Designing a minibinder against an RNA pyrophosphohydrolase

Our target was an RNA pyrophosphohydrolase from Parvularculaceae, possibly a single domain of the protein. The site spanned the edges of its strands, the loop joining them, a helical stretch near its C-terminus and part of its N-terminal segment.

The target sequence: MKELPDLADYRPNVGICVLNKQGLVWIGERIAHTPEEAARPFRWQMPQGGVDEGESPKDAAFRELYEETGLTTVRLLAMTPGWLVYDFPPDYKAKKQERWAGQRQKWVVMLFEGQDDEVNLEAHDPTEFSAWRWAPLADIEGLVVPFKRGIYRALAESFSPLAAHVAGSKPGDC

We began with a 66-residue binder made of three helices and a C-terminal tail: MEEFKKQYEKQLEPYKKRPYYKEIKEQIDKFYEKYKKKGDLESMLKFMRKSDKVYDKHGIYLYIKN

All structures here were computed, and every verdict on binding is a prediction that no experiment has checked. Each candidate was made from, and compared with, the best design at that point, which we call the parent sequence. Mutations always refer to the binder.

1. With Q7E, L45V and D52K, the first candidate was expected to bind about as well as the parent sequence. In helix 3, Lys52 gave up aspartate's salt bridge to the target's Lys106 and put like charges together. Glu7 did likewise beside the target's Glu157, and the smaller Val45 no longer reached the target's Leu162. The contacts did not explain why this cost so little. We kept the parent sequence.

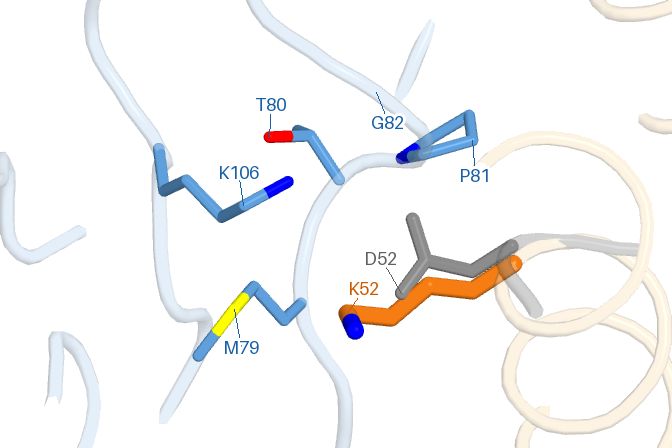
D52K near the target's Met79, Pro81, Gly82 and Lys106, with the old side chain in gray, the new one in orange and target residues in blue. Only one of the repeated predictions is pictured each time, with dashes for its possible hydrogen bonds; the description keeps to bonds found in a majority of the models.

2. Next came L41M and E42L, which left expected binding essentially unchanged. In helix 3, Leu41 had rested against the target's His165, and methionine extended this to Leu162, Val166 and Cys174. Position 42 made no lasting contact either way. Wider reach was apparently not enough, and neither mutation was retained.

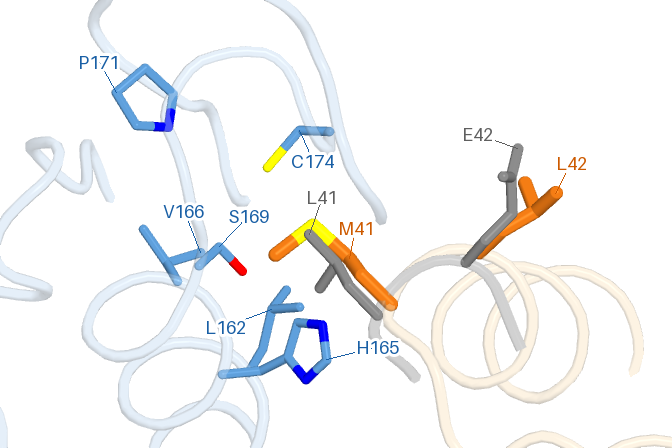
L41M and E42L, with the target's Leu162, His165, Val166 and Cys174.

3. The candidate carrying L41F and L45I was expected to be a stronger binder. Phe41 covered the target residues that methionine had reached, plus Leu77. Ile45 kept the target's Leu77 but let go of Leu162, and the binder's Glu42 gained a salt bridge to the target's Arg75. A rigid ring may suit this largely nonpolar patch better than a flexible chain, although the mutations were not separated. This became the parent sequence.

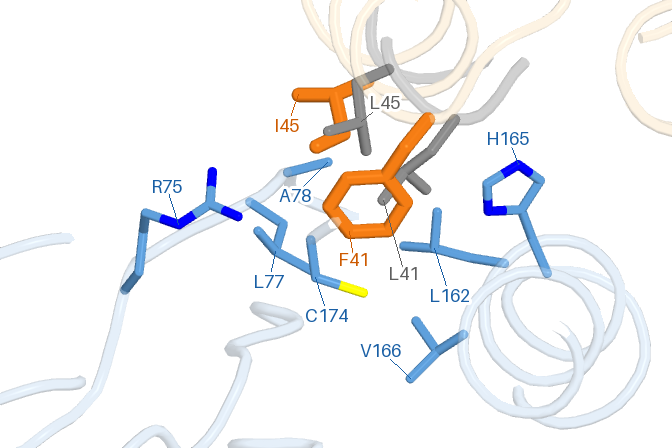
L41F and L45I beside the target's Leu77, Leu162, His165 and Val166.

4. Q11E, Y55L and I64F together gave what was expected to be a weaker binder. Glu11 and Leu55 still met the target's Pro81, and Phe64, in the tail, added the target's Leu84 and Ala154 to its neighbors. However, the binder's Asp52 lost its bonds to the target's Gly82 and Lys106. That hinted at a shifted fit, with no single culprit, and we set the candidate aside.

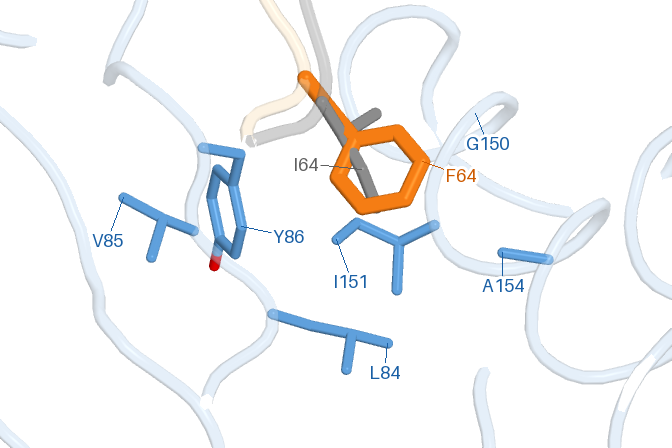
I64F among the target's Leu84, Val85, Gly150, Ile151 and Ala154.

5. After F41Y and M48I, the candidate was expected to be a much weaker binder. The complex could not be modelled reliably, so we had only the old contacts to go on. Tyrosine would bring a hydroxyl into the nonpolar surroundings of Phe41, while branched isoleucine might not fit where Met48 had met the target's Ala78 and Phe159. Both were dropped.

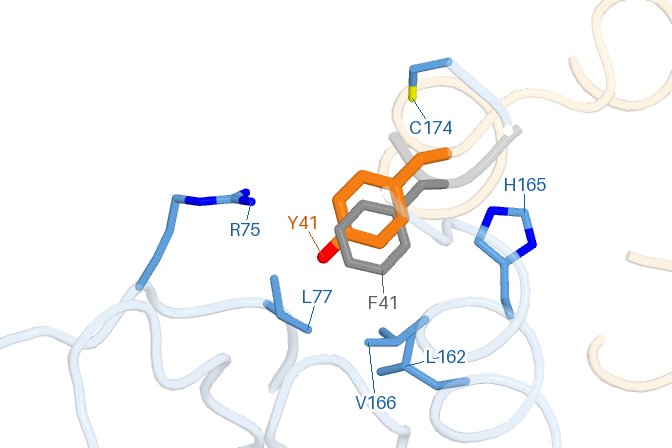
F41Y, with the target's Leu77, Leu162, His165 and Val166.

6. We then saw F4Y, L62F and Y63R, a combination expected to make a stronger binder. In helix 1, Tyr4 added a hydrogen bond to the backbone of the target's Ser158. In the tail, Phe62 preserved the backbone pairing with the target's Trp83 and Val85 and also leaned on Leu84. Arg63 turned a hydrogen bond with the target's Asp87 into a salt bridge and hydrogen-bonded to its Tyr10. Each could have helped, and all were carried forward.

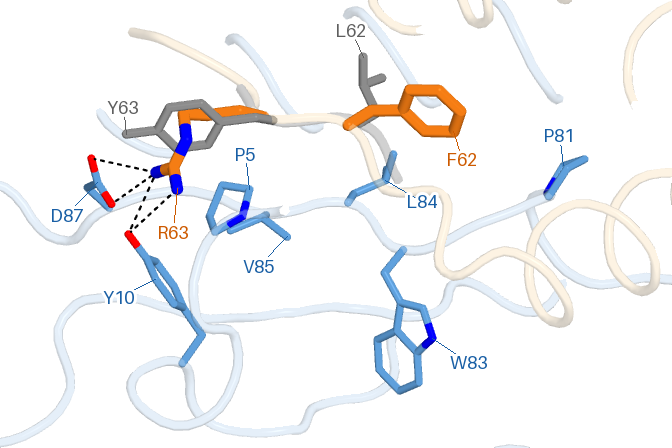
Y63R and L62F alongside the target's Tyr10, Trp83, Leu84, Val85 and Asp87.

7. Y4E, E42D and R63H produced a candidate expected to be a weaker binder. Glu4 lost the hydrogen bond to the target's Ser158, the shorter Asp42 no longer paired with the target's Arg75, and His63 offered the target's Asp87 a hydrogen bond in place of a salt bridge. These polar losses plausibly added up, and the parent sequence stayed.

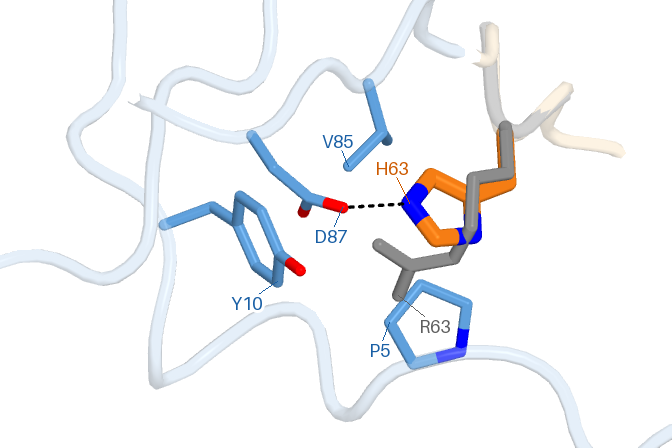
R63H near the target's Pro5, Tyr10, Val85 and Asp87.

8. With Q11R and S51T, the candidate was expected to be a stronger binder. In the parent sequence, Gln11 in helix 1 had no lasting partner. Arginine, long and positively charged, formed a salt bridge with the target's Glu157 and hydrogen bonds to its Ser158 and Ala154 backbone. Thr51 lay against the target's Pro81, as serine had. Arginine seemed the likelier contributor, though it was not tested alone, and both entered the parent sequence.

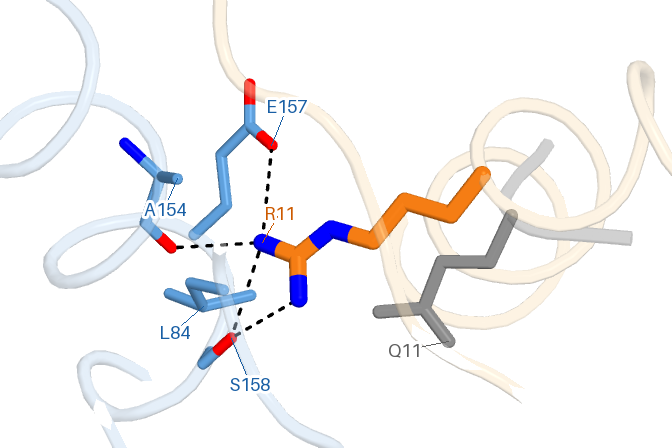
Q11R beside the target's Ala154, Glu157 and Ser158.

9. P19E and K34E made no appreciable difference to expected binding. Position 19, in a loop, and position 34, in helix 2, had no persistent contact with the target before or after, which probably explained the tolerance. We did not keep them.

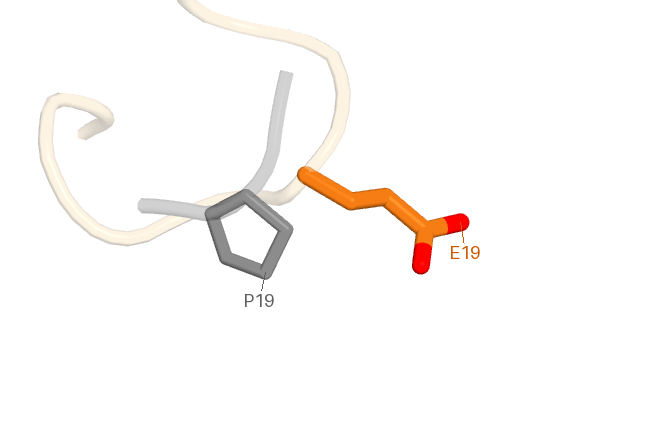
P19E, with no target residue close enough to be drawn.

10. Pairing R18D with P19E gave a candidate expected to be a much weaker binder. Arg18 had only grazed the target's Leu4, and neither new residue engaged the target. Elsewhere, the binder's Tyr4 left the target's Ser158, and its Arg11 lost the salt bridge to Glu157. Since P19E had just been tolerated, suspicion fell on the charge reversal at 18, perhaps acting through the binder's own fold. The pair was discarded.

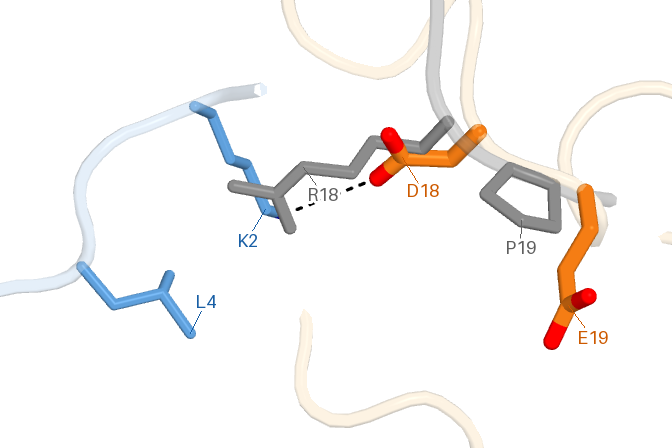
R18D and P19E, with the target's Lys2 and Leu4.

11. When Q7L accompanied P19E, expected binding stayed level with the parent sequence. Leu7 lay against the target's Glu157 just as glutamine had, and Glu19 again found no partner. A nonpolar side chain presumably had little to gain beside that acidic residue, so we moved on without either mutation.

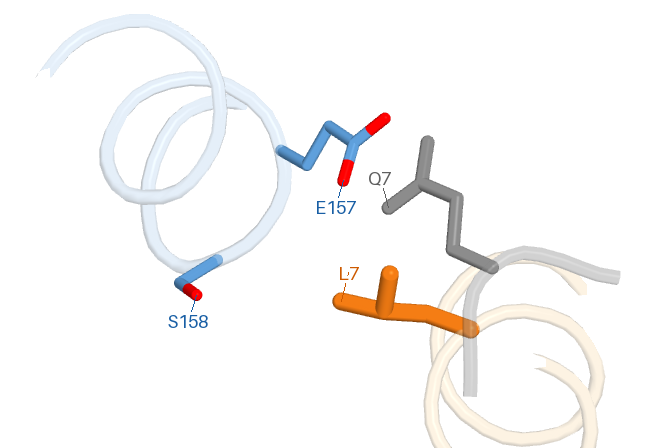
Q7L next to the target's Glu157 and Ser158.

12. The candidate with Y15H, M44W and Y55H was expected to be a far weaker binder. No dependable arrangement of the complex emerged. Met44 had nestled among the target's Pro161, Leu162 and His165, where tryptophan may have been too bulky. The histidines also replaced larger rings that had covered the target's Leu4 and Pro81. We could not apportion the damage, and kept none.

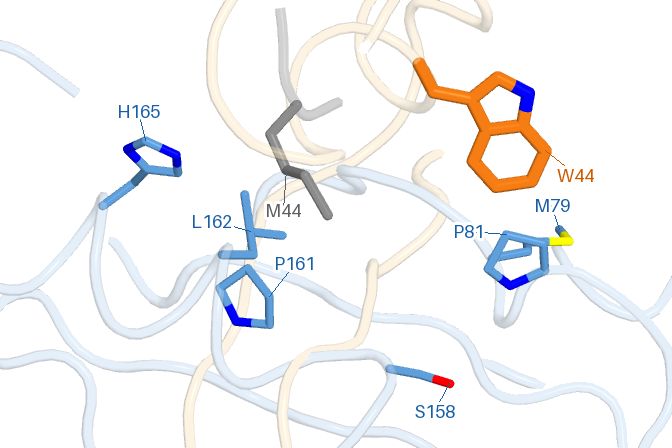
M44W laid onto the parent sequence's pose, near the target's Pro161, Leu162 and His165.

13. D40N with N66K was expected to yield a weaker binder. Position 40 only brushed the target's His165 in either form. At the tail's end, Asn66 had hydrogen-bonded to the backbone of the target's Asp87 and touched its Phe147, whereas lysine did neither. A loosened tail was a reasonable explanation, and the parent sequence stood.

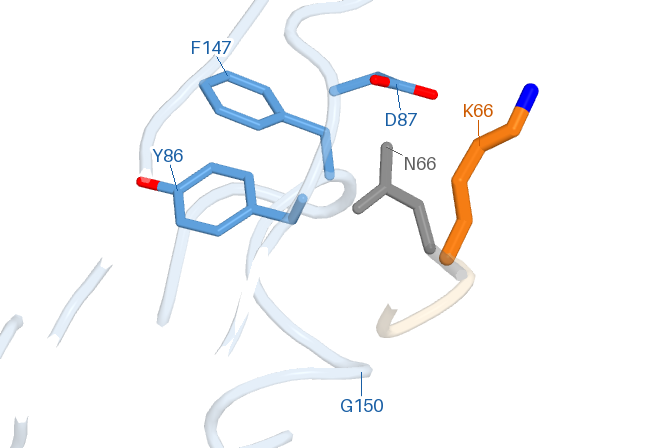
N66K, with the target's Tyr86, Asp87, Phe147 and Gly150.

14. F62L and R63Y restored the starting tail, and the result was expected to be a weaker binder. Leu62 kept the backbone pairing but lost the target's Leu84, and Tyr63 could form no salt bridge with the target's Asp87. The binder's Arg11 also lost its pairing with the target's Glu157. Because Tyr4 remained, this supported the value of Phe62 and Arg63 as a pair, and we kept them.

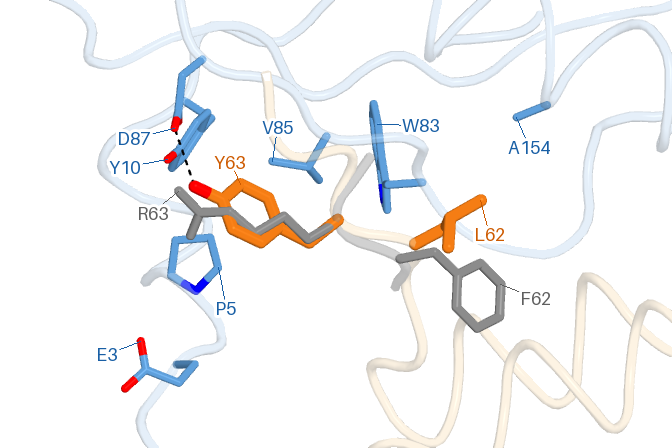
R63Y and F62L near the target's Pro5, Trp83, Val85 and Asp87.

15. Introducing Y4N and G39P led to a candidate expected to be a far weaker binder. The model could not place it on the target with any certainty. Asparagine was probably too short to replace Tyr4 against the target's Ser158 and Pro161, and proline may have strained the binder's loop before helix 3. Neither was adopted.

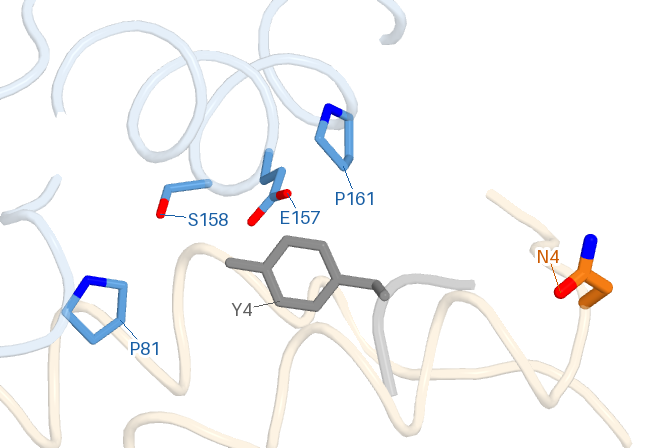
Y4N laid onto the parent sequence's pose, near the target's Glu157, Ser158 and Pro161.

16. R49K, D52S and R63F were expected to make a weaker binder. Arg49 had hydrogen-bonded to the backbone of the target's Leu76 and Leu77, which lysine scarcely reached. Ser52 found the backbone of the target's Thr80 but gave up Lys106, and Phe63 could offer the target's Asp87 no polar bond. Since an earlier candidate had tolerated losing Asp52, the arginines seemed the likelier losses. The parent sequence was retained.

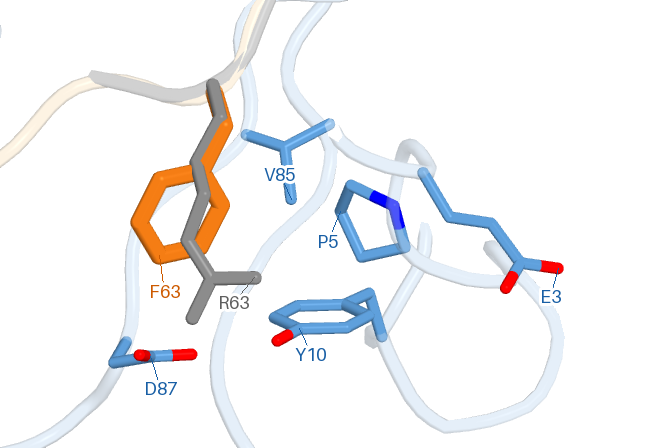
R63F beside the target's Pro5, Tyr10, Val85 and Asp87.

17. The candidate bearing G39S, D40E and I45V was expected to be a much weaker binder. Ser39 and Glu40 had little to do with the target, Val45 still touched the target's Leu77, and the binder's Tyr35 lost a hydrogen bond to the target's His165. These modest changes did not account for the drop. Valine had been tolerated earlier, so the loop may have needed glycine's flexibility. We rejected this candidate.

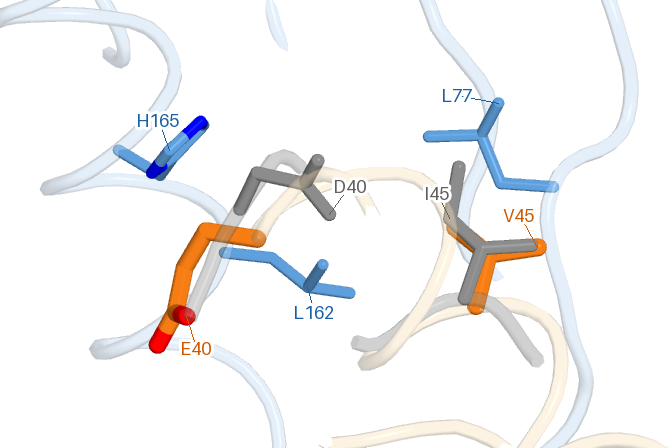
I45V and D40E, with the target's Leu77, Leu162 and His165.

The best design overall was candidate 8, carrying F4Y, Q11R, L41F, L45I, S51T, L62F and Y63R. It was expected to be a much stronger binder than the start, and its interface was predicted with confidence.

Its sequence: MEEYKKQYEKRLEPYKKRPYYKEIKEQIDKFYEKYKKKGDFESMIKFMRKTDKVYDKHGIYFRIKN

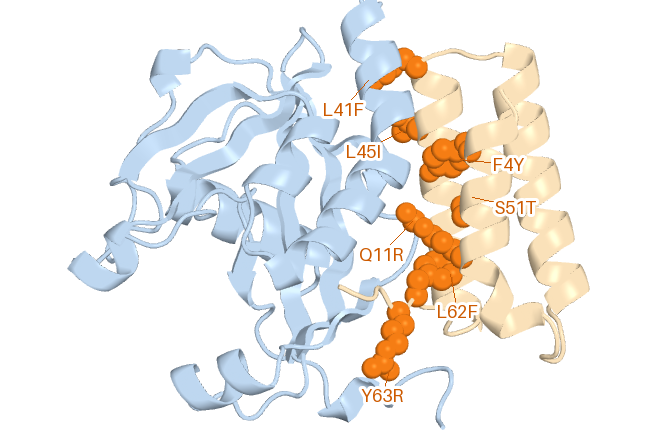
The final complex, with the target in pale blue, the binder in pale orange and side chains that differ from the start as orange spheres.

So what did this target want? The predictions favored a nonpolar face on the binder's helix 3, with Phe41, Met44, Ile45 and Met48 covering the target's Leu77, Ala78, Phe159, Leu162 and His165. Beside it, the binder's Arg49 bonded to the target's backbone and its Tyr55 covered Pro81. In helix 1, they favored tyrosine at 4 for the target's Ser158 and arginine at 11 for its Glu157. In the tail, they favored backbone pairing with the target's Trp83 and Val85, supported by aromatic Tyr61 and Phe62, compact nonpolar Ile64, Arg63 facing the target's Asp87, and Asn66 at the end.

The predictions argued against extra bulk or polarity in the helix 3 core, smaller side chains at binder positions 4 and 55, and replacing Arg63. They also counseled leaving the binder's Arg18 and Gly39 alone, despite their marginal contact with the target. Because mutations always came in groups, these preferences remained inferences.